Interviewer: An arginine flanked by two methionines marks this site on the target, an FrmR-family DNA-binding transcriptional regulator from Hyphomicrobiales.

The target's sequence is: MADSELKDGRIYLRRTDEERKPILQRLNRIEGQVRGLRAMIEEDRYCQDEVQQINAVTAALREVALIIISQHVSEGIELASQGADNSEAIHDVMSVLRSAMRFKE

The 90-residue minibinder starts as: SEEEEEEEEEEVLDRFESLLKKIVSKIKEYKKAKKEDKEKIIEELIKILKDLLKLIYEAVKGPGEEGPKLKEILINVVLTIYRSLKKIFQ

Here is the predicted structure of the unmutated complex.
């Protein structure tokens, strides 16, 4: 990632277009899936179909979260490897991992 | 119990952090090393990656993680590190 920066103990990613694109493409698909769910609710579709659509959206969002976390870790290691002060970048990586563990599926 | 599960997770994360610091140290060493010494440093990095995988597999026995499962997150992190190192080794 180009020109990512460590500011006040937090890593702020500067994604390239190539790195941003897979996230945005997934979010575009998720947007459509949510619209589909809304239409199902408006039509009073069968409960299992509606819940199944929710499960699909949830799984898709988890994939996005994993990409975001992986990019953050990759950049944290790179920043820590370049500078003399590697403790802040590694600390922020561990903070992100601890936070990710606090959210339920 | 929930307190025992949280303590086990923190132990895994503390160990993970320690191994991550070793990886960063070895990457710095690799960048400074002579060409003839680089192969040995790569072997040491691979050993650290194996230690990370072992840690994840040993920690896998705990059910009921909050948010994305700890093992899934950690496995993806290790794969990310491996891919990053693979580019360096070219």
């Amino acid at each position: 990632m180009a020109d990512s920066e460590l500011k006040d103990g937090r890593i702020y990613l500067r994604r390239t277009d190539e790195e941003r694109k897979p996230i945005l493409q997934r979010l575009n698909r998720i947007e459509g899936q949510v619209r589909g769910l809304r239409a199902m609710i408006e039509e009073d579709r069968y409960c299992q179909d509606e819940v199944q659509q929710i499960n699909a959206v949830t799984a898709a969002l988890r994939e996005v979260a994993l990409i975001i976390i992986s990019q953050h870790v990759s950049e944290g290691i790179e920043l820590a490897s370049q500078g003399a002060d590697n403790s802040e970048a590694i600390h922020d990586v561990m903070s992100v991992l601890r936070s990710a563990m606090r959210f339920k599926e | 119990s929930e307190e025992e599960e949280e303590e086990e997770e923190e132990e895994v994360l503390d160990r993970f952090e320690s191994l991550l610091k070793k990886i960063v140290s070895k990457i710095k060493e690799y960048k400074k090393a002579k060409k003839e010494d680089k192969e040995k440093i790569i072997e040491e990095l691979i050993k650290i990656l194996k230690d990370l995988l072992k840690l994840i597999y040993e920690a896998v026995k705990g059910p009921g993680e909050e948010g994305p499962k700890l093992k899934e997150i950690l496995i993806n992190v290790v794969l990310t590190i491996y891919r990053s190192l693979k580019k360096i080794f070219q």

How do they meet?

Designer: Every structure and binding effect here is computed, not measured. Binder helix 1 runs past that arginine, target R98, and its neighbours M94 and M101, while helix 3 covers target L66 to I77. Each mutant is compared with the reference, the best design so far, and its mutations stay only if it does better.

Interviewer: What does K21L/I88L do to the binder?

Designer: K21, in helix 1, rests on target I90; I88, in helix 3, has no steady partner. The predicted effect is positive, so this becomes the reference. L21 touches target S87 and I90, while L88 gains no contact. Leucine plausibly suits the nonpolar I90, though neither mutation is isolated.

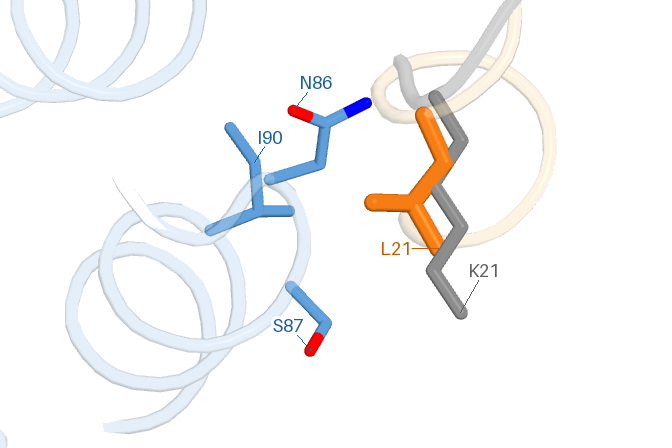
K21L beside target N86, S87 and I90, with the old side chain gray, the new orange and target residues blue. In every panel, a dashed line is a polar contact in that particular model; only those that persist from model to model count as bonds in the text.

Interviewer: And N76F/I81T/L85I, in helix 3?

Designer: N76 grazes target L66 and S70, I81 lies against target V73 and I77, and L85 has no lasting contact. The predicted effect is strongly negative. F76 settles onto L66 and S70, but T81 loses V73. A smaller, polar residue may fit that greasy patch poorly.

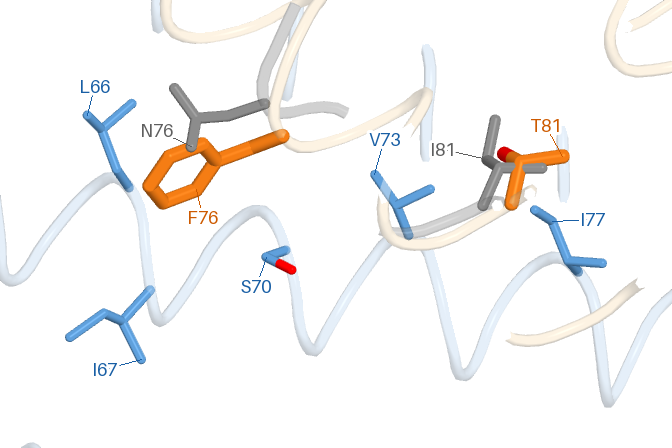
N76F/I81T with target L66, I67, S70, V73 and I77.

Interviewer: What about I27A/I73E?

Designer: I27, in helix 1, brushes target I77 and S81; I73, in helix 3, sits on target L66. This has a large negative predicted effect, and no reliable bound arrangement emerges. Burying a charge among nonpolar residues is one possible cause.

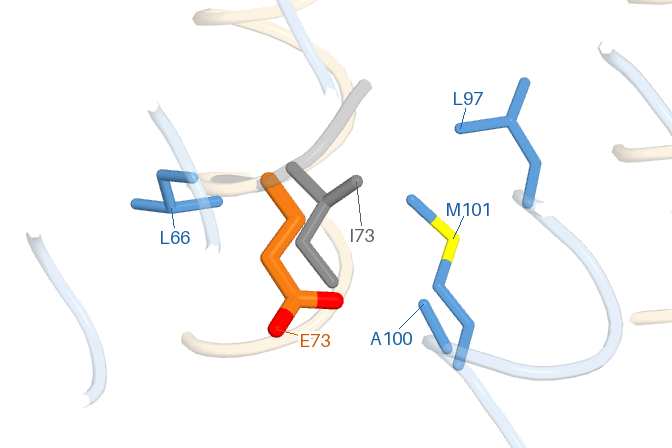
I73E with target L66, L97, A100 and M101.

Interviewer: How does E9D/D14S/E17M fare, in helix 1?

Designer: E9 has no steady partner, D14 forms a salt bridge with target R98, and E17 hydrogen-bonds to target H91 and touches M94. The predicted effect is negative, and large. D9 reaches target M101 and M17 lies against H91 and M94, but that bridge and hydrogen bond vanish. The added packing probably cannot replace them.

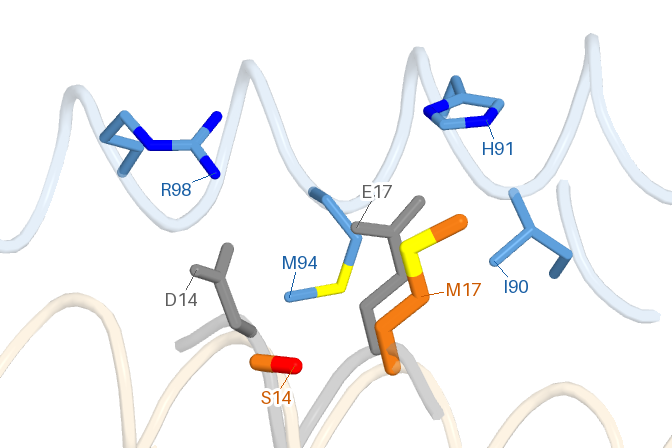
D14S/E17M with target I90, H91, M94 and R98.

Interviewer: And E10Y/E66Y/N76S?

Designer: E10, in helix 1, pairs with target R98, the loop residue E66 has no stable contact, and N76 skims target L66 and S70. The predicted effect is negative. S76 hydrogen-bonds to S70 and Y66 stays free, while Y10 merely leans on R98. Losing the charge pair may be the cost.

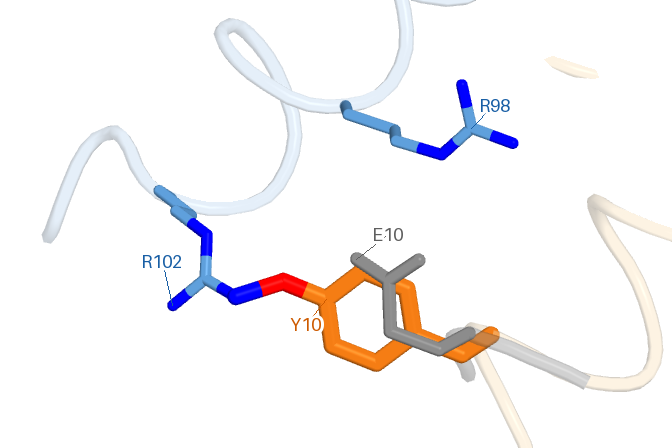
E10Y with target R98 and R102.

Interviewer: What happens with L13F/L20G/E66S?

Designer: In helix 1, L13 nestles among target M94, R98 and M101, and L20 meets target I90; E66 is unengaged. A strongly negative effect is predicted, with the binder's placement too uncertain to read contacts. Glycine may destabilize the helix, and phenylalanine may crowd its neighbours.

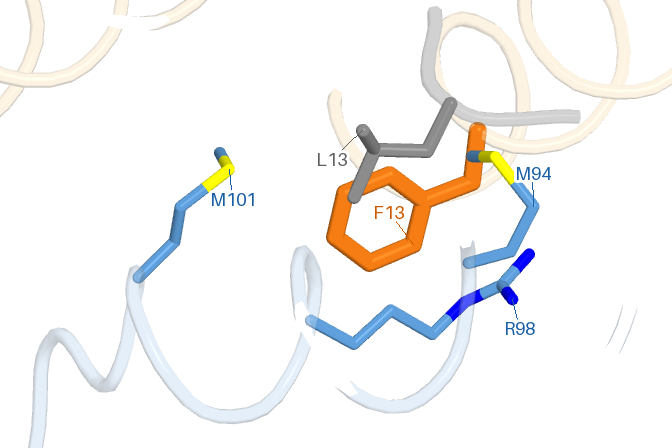
L13F laid onto the earlier design's pose, with target M94, R98 and M101.

Interviewer: And F16Y/L21V, in helix 1?

Designer: F16 touches target M94, and L21 target S87 and I90. The predicted effect comes out negative. Y16 adds target L97, but V21 loses S87 and binder L20 slips off I90. Valine's shorter reach or tyrosine's hydroxyl in nonpolar surroundings could be responsible.

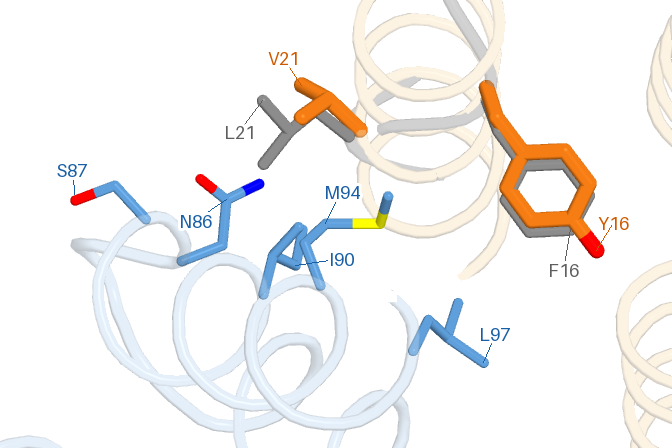
F16Y/L21V with target N86, S87, I90, M94 and L97.

Interviewer: What of K28I/V77S?

Designer: K28, in helix 1, lies on target S81 and hydrogen-bonds to N86; V77, in helix 3, meets target V73. Here the predicted effect is negative. I28 keeps S81 and S77 keeps V73, but the hydrogen bond goes. That loss may matter, as may serine's poorer match to a nonpolar partner.

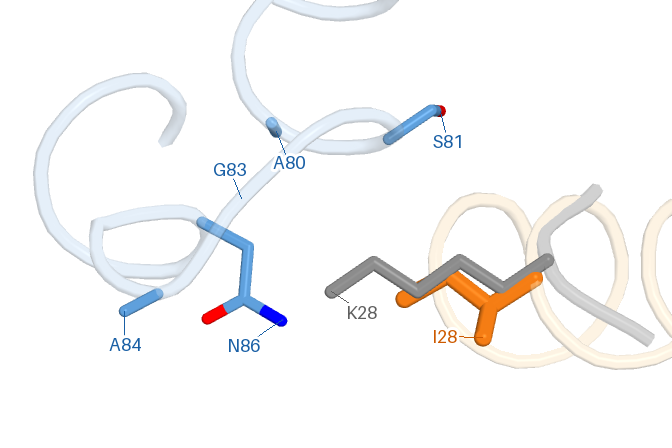
K28I with target A80, S81, G83, A84 and N86.

Interviewer: And E66V/L70F?

Designer: E66 holds nothing on the target, and L70, in helix 3, rests on target M101. The predicted effect is positive, and both mutations join the reference. V66 remains free and F70 keeps M101. Binder I73 moves from target L66 to A100 and M101, and binder K69 hydrogen-bonds to the backbone of target F103. The ring may help seat this end of the helix, though the loop could contribute.

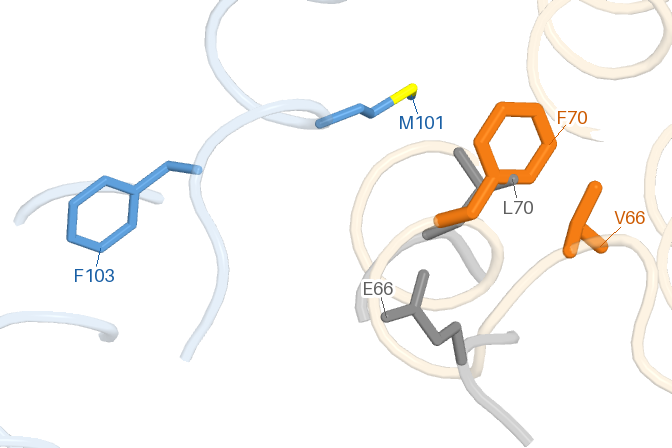
E66V/L70F with target M101 and F103.

Interviewer: How about V24N/E72M?

Designer: V24, in helix 1, sits among target A80, N86 and I90; E72, in helix 3, bridges to target R62 and touches L66. The predicted effect is sharply negative. N24 keeps the same neighbours, but M72 loses both partners. A partly buried amide and the missing salt bridge are both plausible causes.

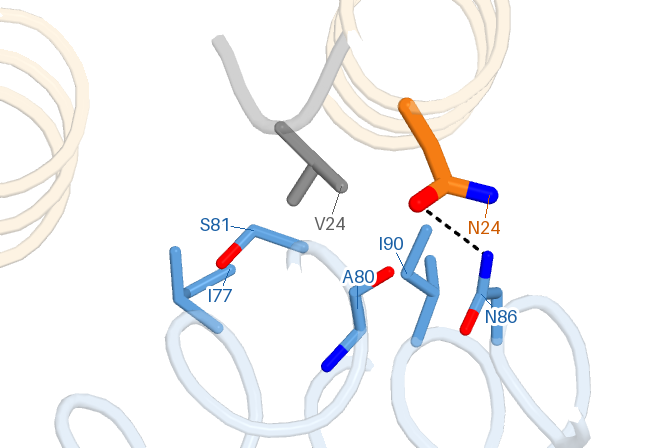
V24N with target I77, A80, S81, N86 and I90.

Interviewer: And F16Y/S25T/K28N?

Designer: F16 now touches target M94 and L97, and S25 grazes target N86. K28 lies on target S81 and hydrogen-bonds to N86 and the backbone of A80 and G83. A large negative effect is predicted. Y16 loses L97, T25 has no steady partner, and N28 hardly reaches the target. Asparagine is probably too short to make lysine's bonds.

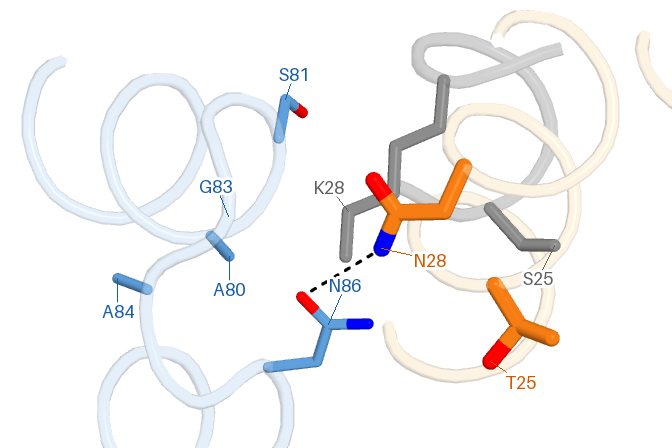
S25T/K28N with target A80, S81, G83, A84 and N86.

Interviewer: What does E10D/E17R do?

Designer: E10 lies against target R98 in a salt bridge, and E17 rests on target M94. The predicted effect is strongly negative. D10 bridges to target R98 and R102, and R17 keeps M94, so the contacts don't explain it. Repulsion between R17 and target R98 is a possibility.

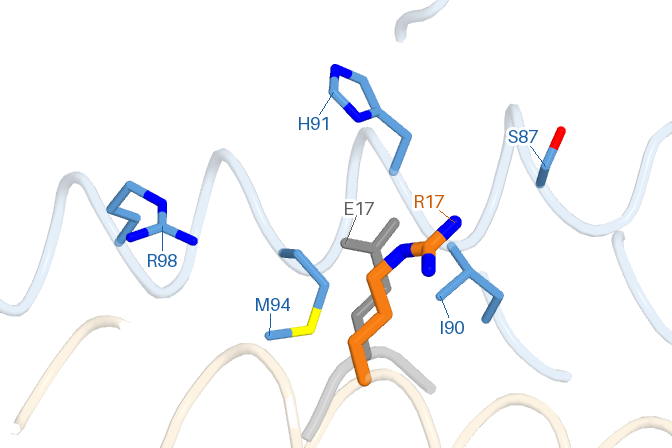
E17R with target S87, I90, H91, M94 and R98.

Interviewer: And E10D/L21H?

Designer: E10 pairs with target R98, and L21 touches target N86, S87 and I90. The predicted effect is about neutral, so the reference stands. D10 again bridges to both arginines, and H21 keeps S87 and I90. Aspartate thus seems tolerated, which points to E17R as the previous mutant's problem.

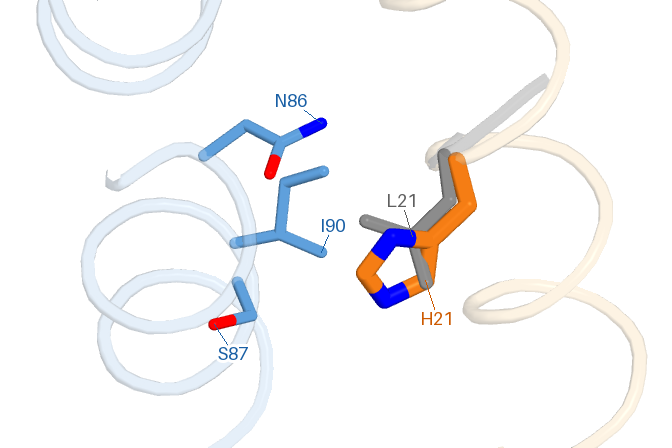
L21H with target N86, S87 and I90.

Interviewer: What about L13M/L20A/I27M?

Designer: L13 contacts target M94, R98 and M101, L20 meets target I90, and I27 brushes target I77 and S81. The predicted effect is heavily negative. M13 adds target L97 and M27 settles onto I77 and S81, but A20 scarcely reaches I90. As with glycine, lost bulk at position 20 is a suspect.

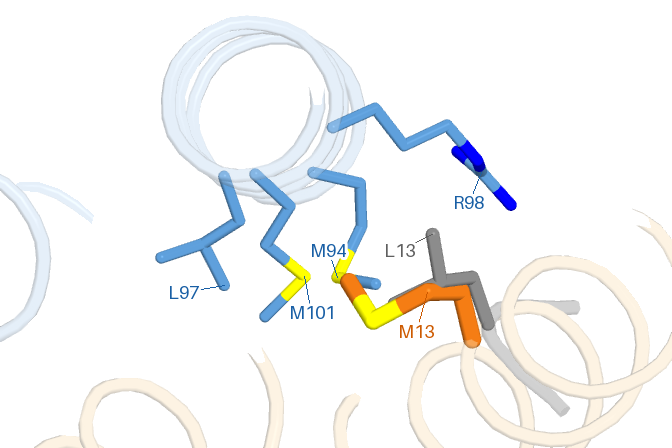
L13M with target M94, L97, R98 and M101.

Interviewer: And V24I/I27A?

Designer: V24 lies among target A80, N86 and I90, while I27 skims target I77 and S81. The predicted effect is negative by a wide margin. I24 adds I77, and A27 loses touch. The contacts leave the cause unclear, but both mutants carrying I27A fare badly, so that isoleucine may support the binder's own fold.

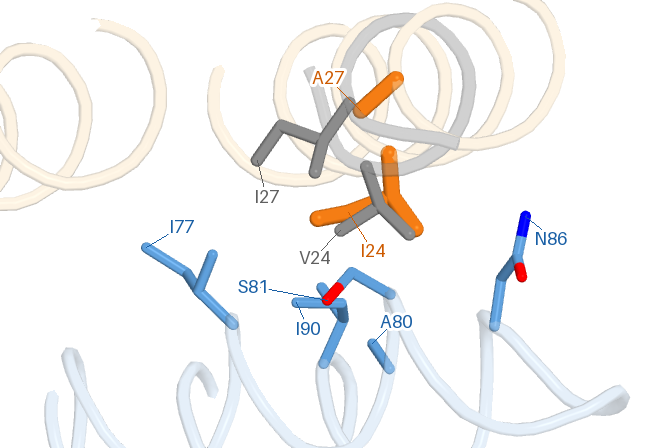
V24I/I27A with target I77, A80, S81, N86 and I90.

Interviewer: How does L13Y/E72R turn out?

Designer: L13 sits against target M94, R98 and M101; E72 pairs with target R62 and touches L66. A negative effect is predicted. Y13 keeps those neighbours, R72 keeps L66 but bridges to target E63 instead, and binder L74 loses target M101. The larger ring may disturb packing around that methionine.

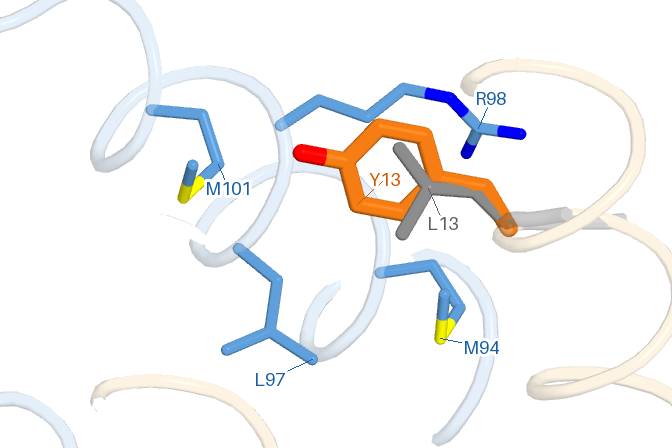
L13Y with target M94, L97, R98 and M101.

Interviewer: And L52M/G62V/S84T?

Designer: L52, in helix 2, and G62, in a loop, have no steady target contact; S84, in helix 3, grazes target S74. The predicted effect is positive, and all three are kept. M52 and V62 stay off the interface, while T84 hydrogen-bonds to S74 and lies against target I77. Threonine's hydroxyl and methyl seem to suit that mixed surface, though the other mutations may help indirectly.

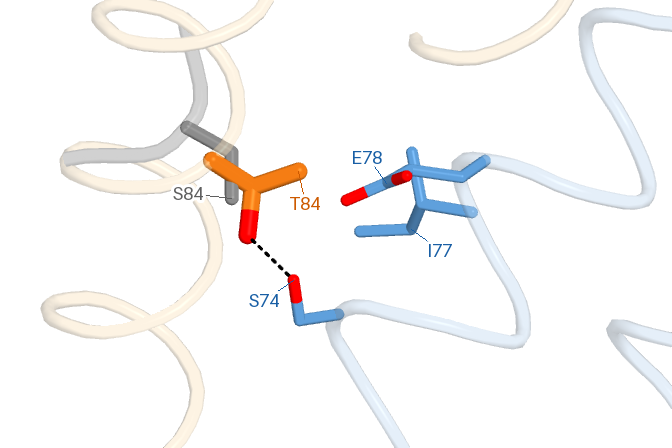
S84T with target S74, I77 and E78.

Interviewer: Which design is best overall?

Designer: That one, carrying K21L/L52M/G62V/E66V/L70F/S84T/I88L. Its predicted effect relative to the start is strongly positive, and its interface is modelled with confidence.

Its sequence is: SEEEEEEEEEEVLDRFESLLLKIVSKIKEYKKAKKEDKEKIIEELIKILKDMLKLIYEAVKVPGEVGPKFKEILINVVLTIYRTLKKLFQ

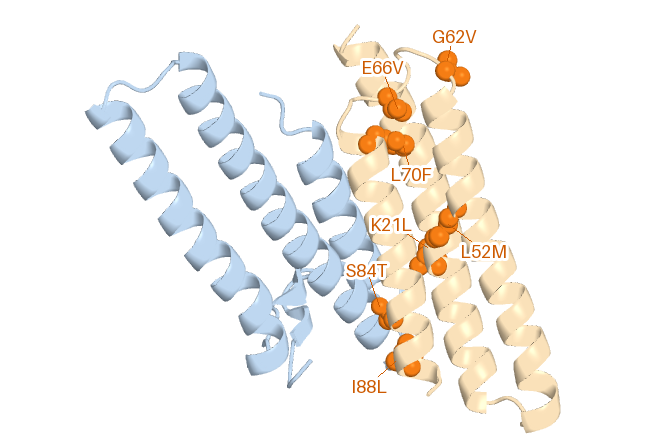
The final complex, with the target pale blue, the binder pale orange and side chains that differ from the start as orange spheres.

Interviewer: So what does this target want from a binder?

Designer: The mutations come in groups, so individual roles are inferred. On binder helix 1, the predictions favor acidic residues at 10, 14 and 17 around target R98. Nonpolar L13, F16, L20, L21 and V24 cover the strip from target M101 to I90, and a long lysine at 28 reaches target N86 and the nearby backbone.

On helix 3, they favor phenylalanine at 70 and isoleucine at 73 against target M101, glutamate at 72, nonpolar residues at 77 and 81, and threonine at 84 beside target S74. They disfavor positive charge at 17, aromatic rings at 13, shrinking 20 or 27, and polar or charged side chains at 24, 73, 77 and 81.